Engineer: The target is the phosphoenolpyruvate-dependent sugar phosphotransferase system EIIA 2 protein from the Terrabacteria group.

Target sequence: MEIINVIDDRLLKVDLEAKDKEEAITKVCELLYKEKYISDIDSFKLDVLKREELGETGIGNGVAIPHGKSSSVIKNTVSICKLKDSIEWESFDGKGVNVIILFAVQDDIESAKEHLKLLASVARKLGRDEVIESLRNAKDEKELKECFR

Starting minibinder sequence: DKEVERVIEEIPQSIENYIKDVPEVIEAFKGSKSKGRLKMALKELYIDFKELMGMLFRKLREAIENALRNNQ

The two are predicted to dock like this:
Amino acid sequence: MEIINVIDDRLLKVDLEAKDKEEAITKVCELLYKEKYISDIDSFKLDVLKREELGETGIGNGVAIPHGKSSSVIKNTVSICKLKDSIEWESFDGKGVNVIILFAVQDDIESAKEHLKLLASVARKLGRDEVIESLRNAKDEKELKECFR
Amino acid sequence: DKEVERVIEEIPQSIENYIKDVPEVIEAFKGSKSKGRLKMALKELYIDFKELMGMLFRKLREAIENALRNNQ
């Protein structure tokens, strides 16, 4: 499974403005709600924050990979948002985050299996230093998507 | 009965998929300047794998309980 084949272009944003982690997550949840991937912003947001308690999702180099398993998810998806300014986020390297890759996962077993395959695919892409560099340099949603080709 | 058998087969299949995925992630990080990203990526994969296994074990328990009730 390749992430490029799962991406919905409507869930990509660059220059997203947020002052902190909670606001950034809220705005991504609002986008998911607008595009009908989740049925309830507040419920899904709480499930994302609950998952954050299990471990840091800031993997370093400005990238975070938060996710929520929730009954409010209508369909598994991923949203990729690049922030205008870095924000504080619990991260391995102690630095801020400006790229958020957020996974929405339905709370059934088949959806959890699909999610693991997608997460492994994303992890492989994020292992390439050129992918990390292209994320830092992406100026619009098309360039942001092409980072995962 | 059949539900128990289905879940019993799903558990080792899910473990096998995870065991296959981990080396592929490690290989993709070969030559990366950040072994910290690898550590965090593997941690995230492990956390979510544990969650899936928990779901499967709960499903197995429920299937066993149902089978026992149906034999009464």
């Amino acid at each position: 499974m390749e992430i490029i084949n799962v991406i919905d272009d409507r869930l990509l944003k660059v220059d997203l403005e947020a002052k902190d982690k909670e606001e950034a997550i809220t705005k991504v949840c609002e986008l998911l709600y607008k595009e009908k991937y989740i049925s309830d912003i507040d419920s899904f947001k709480l499930d994302v924050l609950k998952r954050e308690e299990l471990g840091e999702t800031g993997i370093g180099n400005g990238v975070a990979i938060p996710h929520g398993k929730s009954s409010s998810v209508i369909k598994n998806t991923v949203s990729i948002c690049k922030l205008k300014d870095s924000i504080e986020w619990e991260s391995f390297d102690g630095k801020g985050v400006n790229v958020i890759i957020l996974f929405a996962v339905q709370d059934d077993i088949e959806s959890a299996k699909e999610h693991l395959k997608l997460l492994a695919s994303v992890a492989r892409k994020l292992g390439r230093d050129e992918v990390i560099e292209s994320l830092r340099n992406a100026k619009d949603e098309k360039e942001l998507k092409e980072c995962f080709r | 009965d059949k539900e128990v058998e289905r879940v019993i087969e799903e558990i080792p299949q899910s473990i096998e998929n995870y065991i296959k995925d981990v080396p592929e992630v490690i290989e993709a990080f070969k030559g990366s300047k950040s072994k910290g990203r690898l550590k965090m990526a593997l941690k995230e994969l492990y956390i979510d794998f544990k969650e899936l296994m928990g779901m499967l074990f709960r499903k197995l328990r429920e299937a066993i309980e149902n089978a026992l009730r149906n034999n009464q």

Analyst: All structures and binding effects here are computed by a model, not measured.

Engineer: With the starting design as the template, is binding gained or reduced by changing the binder's Gly36 to Phe?

Analyst: Neither; predicted binding is unchanged, so glycine stays. Gly36, in the second helix, only grazes the target's Ile59 and Phe92. The ring rests against both and also reaches Gly60 and Asp93. These contacts don't explain why the extra coverage brings no benefit.

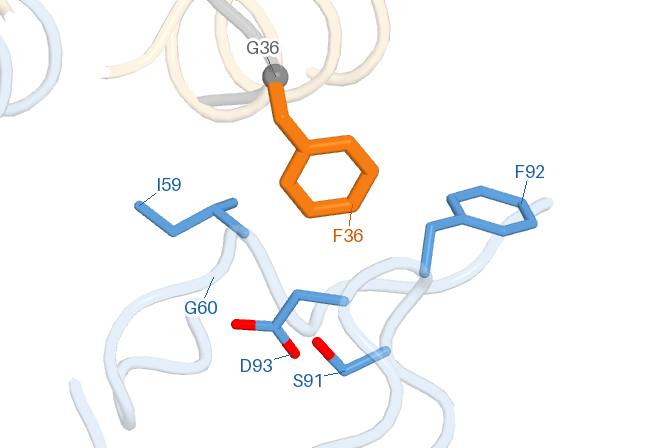
Binder Gly36 to Phe, with the old residue in gray, the new one in orange, and target Ile59, Gly60, Ser91, Phe92 and Asp93 in blue. The close-ups each come from a single predicted structure, whose polar contacts are dashed; only those that persist from model to model count as bonds in the text.

Engineer: What is the verdict on Ala41 to Phe: tighter, looser or the same?

Analyst: Tighter, as modelled, and this mutant becomes the template. Ala41, in the second helix, hardly reaches the target's Ala123. Phenylalanine settles among target Ile59, Ile65, Leu119, Val122, Ala123 and Leu126, probably filling a hydrophobic pocket that a methyl group leaves empty. Nearby contacts shift too: binder Leu52 gains target Ala112, for example, while binder Ile47 loses target Leu54.

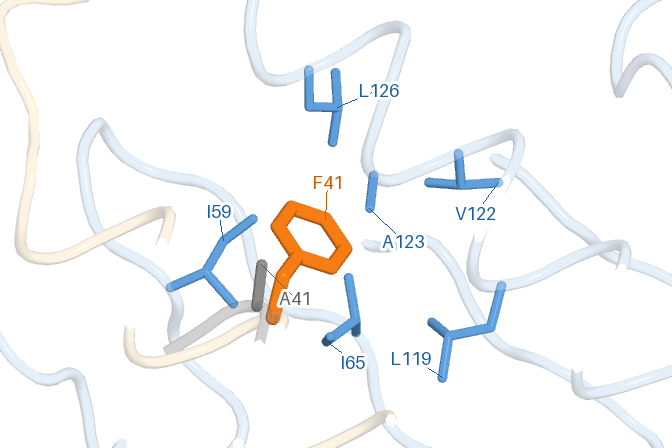
Binder Ala41 to Phe, with target Ile59, Ile65, Leu119, Val122, Ala123 and Leu126.

Engineer: Does Phe29 to Val make a stronger binder than the template, or a weaker one?

Analyst: A far weaker one, by prediction, so Phe29 stays. From the first helix, its ring lies against the target's Leu126 and Gly127, whereas valine reaches only Gly127. Binder Arg37 gains a hydrogen bond to that glycine's backbone, but binder Phe41 loses target Leu119 and Val122. The short, branched side chain may disturb how the binder sits in the pocket.

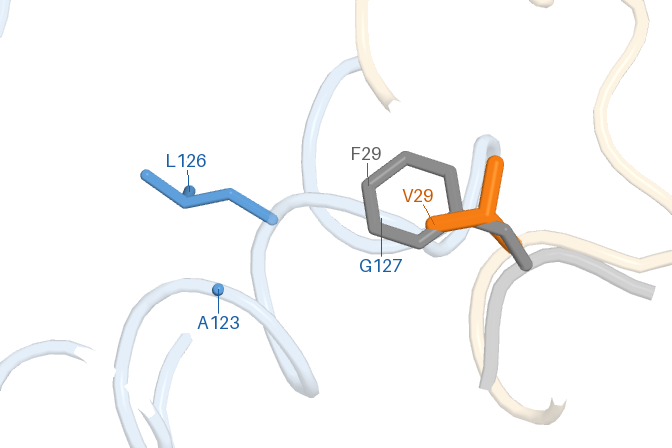
Binder Phe29 to Val, with target Ala123, Leu126 and Gly127.

Engineer: What outcome is expected for Leu45 to Met?

Analyst: Binding is likely comparable to the template, which keeps leucine. Leu45, in the second helix, touches the target's Leu119 and Ala120, and methionine retains only Leu119. Its similar size and hydrophobicity may make it an adequate substitute.

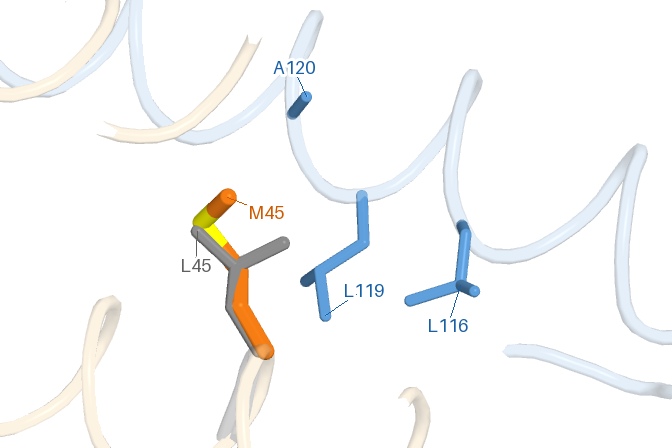
Binder Leu45 to Met, with target Leu116, Leu119 and Ala120.

Engineer: Up, down or flat: how does Ala28 to Trp affect binding?

Analyst: Sharply down in the prediction, so the replacement is dropped. Ala28, in the first helix, sits against the target's Arg124. Tryptophan keeps that contact and adds target Arg128, while binder Lys33 comes to rest on target Asp129. Added contacts don't account for the loss, though such a large ring may be hard to accommodate where a methyl group already reaches the target.

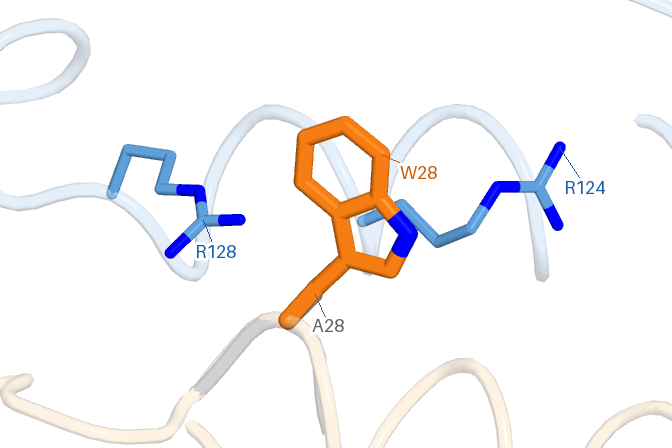
Binder Ala28 to Trp, with target Arg124 and Arg128.

Engineer: Is binding gained or reduced with Glu24 to Arg?

Analyst: Neither; computed binding holds steady, and Glu24 remains. This first-helix glutamate forms a salt bridge with the target's Arg124, which the new arginine only brushes. Since even reversing the charge is tolerated, the bridge probably contributes little, as is common when water competes for charged groups.

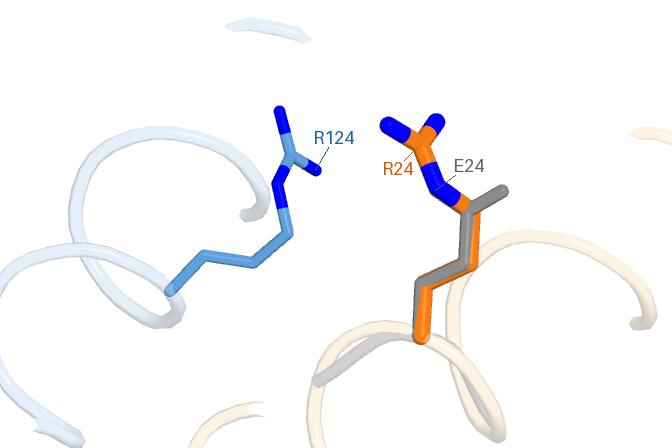
Binder Glu24 to Arg, with target Arg124.

Engineer: And Glu44 to His: tighter, looser or the same?

Analyst: Tighter, by prediction, so His44 joins Phe41 in the template. Glu44, in the second helix, forms a salt bridge with the target's Arg51 and touches Ile65. Histidine hydrogen-bonds to Arg51 instead and keeps Ile65, while adding packing against target Gly55 and Thr57 and a hydrogen bond to the Glu56 backbone. Binder Ile47 regains target Leu54, though binder Asp48 loses target Leu116. A ring that both packs and hydrogen-bonds seems to suit this target loop better than a carboxylate.

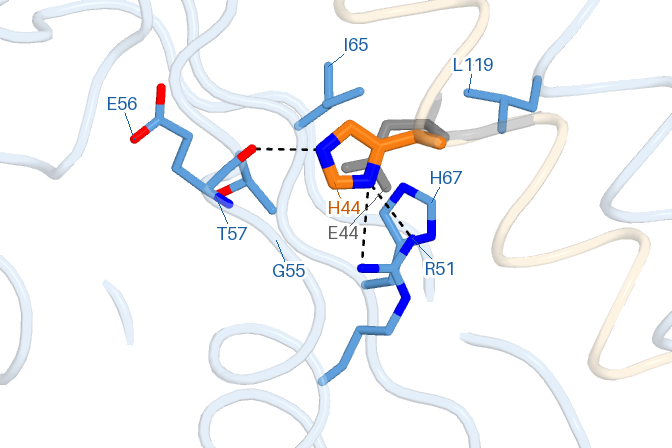
Binder Glu44 to His, with target residues including Arg51, Gly55, Glu56, Thr57 and Ile65.

Engineer: Is the Phe29 to His mutant stronger or weaker than this template?

Analyst: Neither; it is predicted to bind equivalently, and Phe29 is retained. Histidine keeps the target's Gly127 and loses Leu126, as valine does, but adds a hydrogen bond to the backbone of target Ala123. That bond may compensate, or a flat aromatic ring may be what matters here.

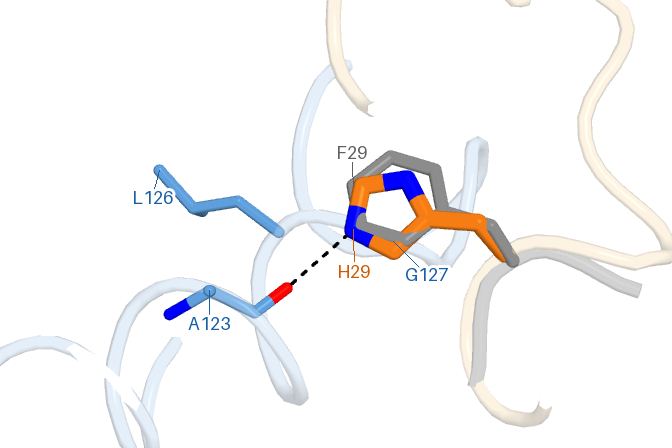
Binder Phe29 to His, with target Ala123, Leu126 and Gly127.

Engineer: What should I expect from Lys33 to Ser?

Analyst: Expect binding comparable to the template, which stays as it is. Lys33, in the loop between the helices, hydrogen-bonds through its backbone to the target's Asp129. Serine keeps this and adds a side-chain bond, but binder Ser32 loses its own bond to Asp129, so the exchange probably cancels out.

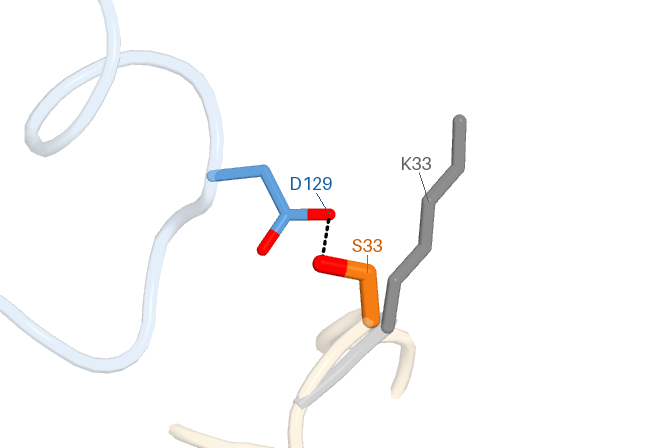
Binder Lys33 to Ser, with target Asp129.

Engineer: Does Glu51 to Asp send binding up or down, or leave it flat?

Analyst: Flat, as computed, so Glu51 stays. Either acid reaches from the second helix to lie against the target's Lys69 and form a salt bridge. Binder Met55 loses touch with that lysine, but the shorter acid apparently serves about as well.

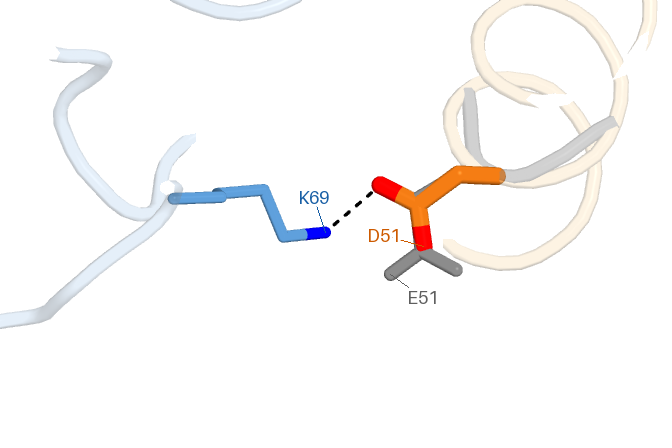
Binder Glu51 to Asp, with target Lys69.

Engineer: Does Lys39 to Arg gain binding or reduce it?

Analyst: Neither, according to the model, and lysine is kept. Lys39, in the second helix, has no lasting contact with the target, and arginine merely skims the target's Phe92. The position seems too peripheral for an exchange of positive side chains to matter.

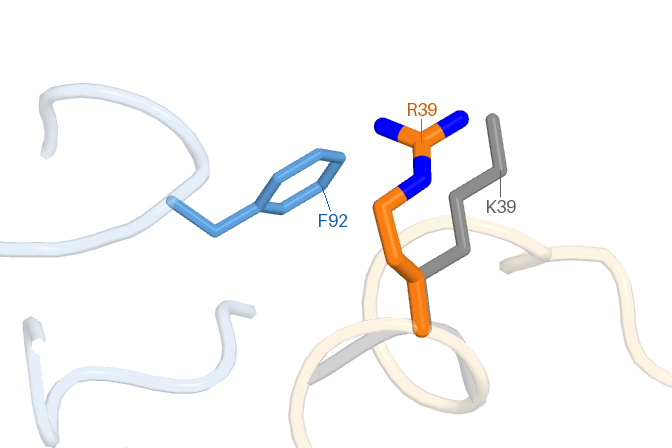
Binder Lys39 to Arg, with target Phe92.

Engineer: Your verdict on Ser14 to Tyr: tighter, looser or the same?

Analyst: Looser in the prediction, so serine remains. Ser14, in the first helix, scarcely meets the target's Lys113. Tyrosine presses against target Ile109 and Lys113 and hydrogen-bonds to Glu110. However, binder Glu10 loses its salt bridge to Lys113, binder Leu52 trades Lys113 for Ile109, and binder Met55 loses target Lys69. The ring may displace more useful interactions than it supplies.

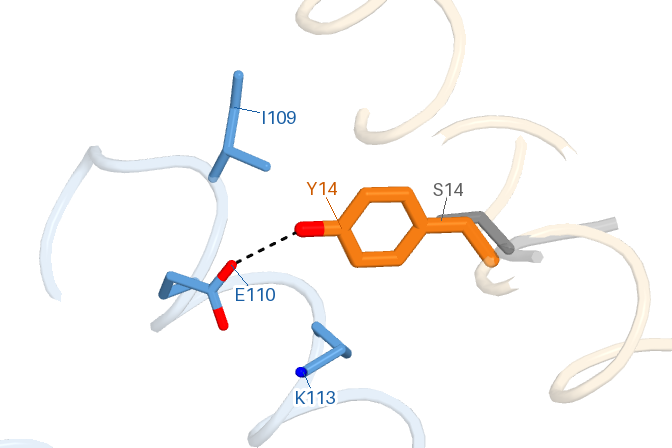
Binder Ser14 to Tyr, with target Ile109, Glu110 and Lys113.

Engineer: Which describes Phe29 to Leu, a stronger binder or a weaker one?

Analyst: A much weaker one, as modelled, and it is set aside. Leucine touches the target's Gly127 but loses Leu126, without the hydrogen bond that histidine offers. Taken with valine, this suggests that hydrophobicity alone is insufficient: the position seems to need a flat ring, or some hold on the target beyond Gly127.

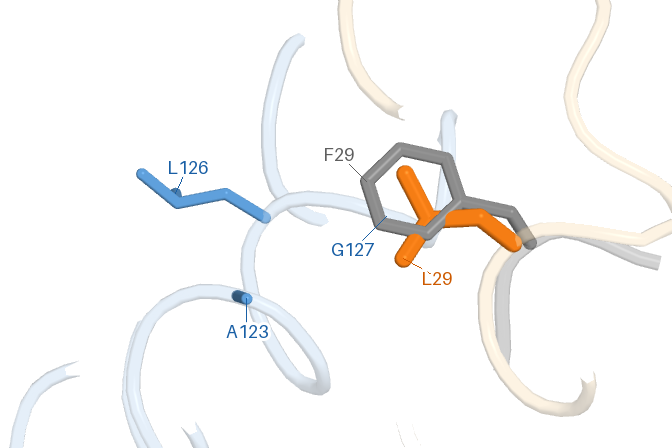
Binder Phe29 to Leu, with target Ala123, Leu126 and Gly127.

Engineer: What is the expected outcome of Gln72 to Asp?

Analyst: Binding is likely comparable, and the template keeps glutamine. This is the binder's C-terminal residue, and neither side chain stays in contact with the target, so the new charge presumably has nothing to act on.

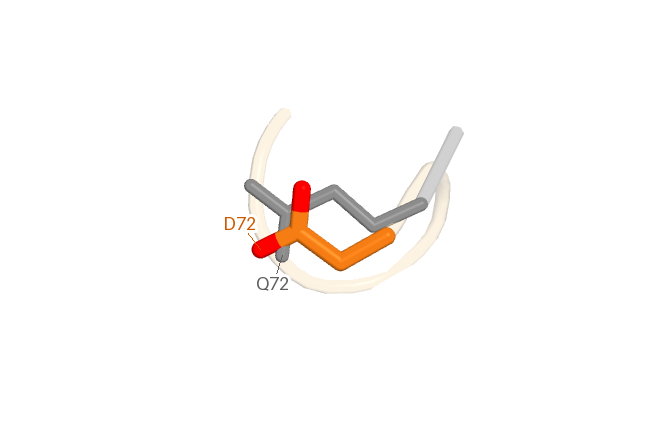
Binder Gln72 to Asp, with no target residue near enough to be drawn.

Engineer: Up, down or flat for Asp21 to Tyr?

Analyst: Predicted binding is flat, so Asp21 stays. It touches the target's Ala120 from the first helix, and tyrosine extends this to Leu116 and Lys117. Meanwhile, target Leu116 gains binder Leu45 and loses binder Leu52. The packing may be redistributed more than improved.

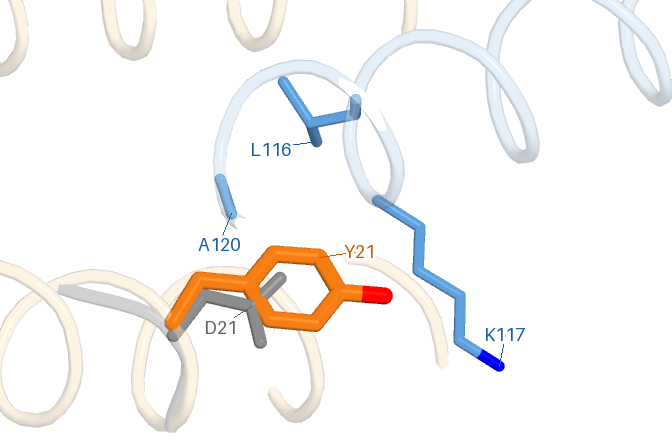
Binder Asp21 to Tyr, with target Leu116, Lys117 and Ala120.

Engineer: Is binding gained or reduced with Ile47 to Met?

Analyst: Neither; it is computed to be about the same, and isoleucine remains. Both side chains lean from the second helix onto the target's Arg51 and Leu54, so they probably do the same job. Binder His44 loses target Gly55 at no evident cost.

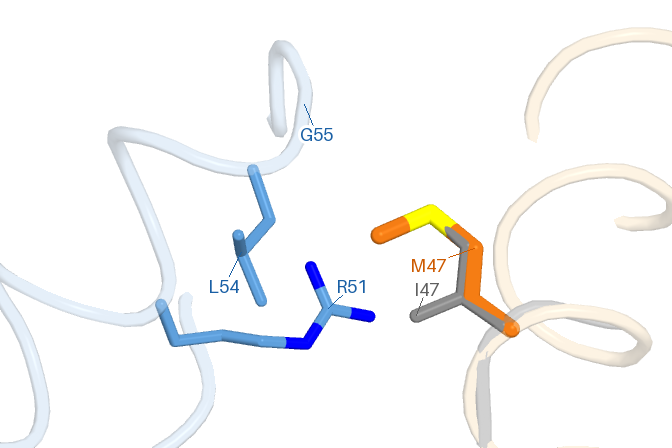
Binder Ile47 to Met, with target Arg51, Leu54 and Gly55.

Engineer: With His44 now in the template, is Leu45 to Met tighter, looser or the same?

Analyst: The same again, by prediction, so Leu45 stays. As before, methionine holds the target's Leu119 and gives up Ala120. The neighboring histidine doesn't appear to alter this position's tolerance.

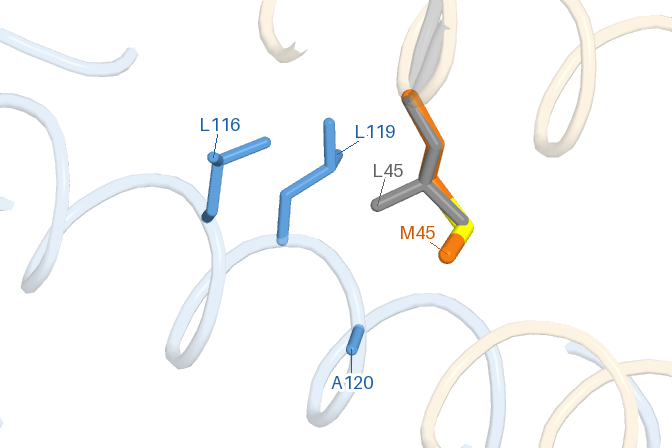
Binder Leu45 to Met, with target Leu116, Leu119 and Ala120.

Engineer: Which design is best overall?

Analyst: The one carrying Ala41 to Phe and Glu44 to His. It is predicted to bind far better than the starting design, and its interface is modelled with confidence.

Final sequence: DKEVERVIEEIPQSIENYIKDVPEVIEAFKGSKSKGRLKMFLKHLYIDFKELMGMLFRKLREAIENALRNNQ

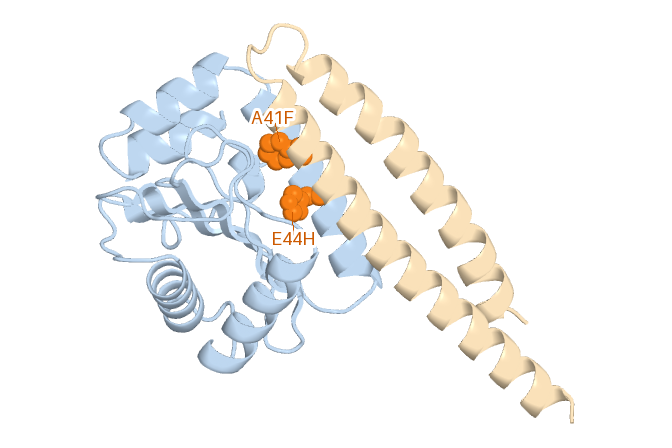
The final complex, with the target in pale blue, the binder in pale orange, and binder Phe41 and His44 as orange spheres.

Engineer: What does this target want from a binder?

Analyst: The predictions favor a large hydrophobic side chain at binder position 41, where Phe fills the pocket around target Ile59, Ile65 and Leu119. At 44 they favor His, which packs and hydrogen-bonds along the target loop from Gly55 to Thr57. At 29 they favor an aromatic ring, Phe or His, beside target Gly127.

The modelled interface also pairs binder Arg37 with target Asn61 and Asp129, and binder Asp48 with target Arg51, His67 and His115. Binder Phe49, Leu52, Met55 and Leu56 cover the patch around target Ile109 and Leu116. None of these is replaced, so their importance is untested.

The replacements tried at binder positions 21, 24, 33, 36, 39, 45, 47, 51 and 72 make little predicted difference. The predictions argue against Val or Leu at 29, Trp at 28 and Tyr at 14. Extra bulk seems to pay where it fills a pocket, while added contacts elsewhere can leave predicted binding unchanged or weaker.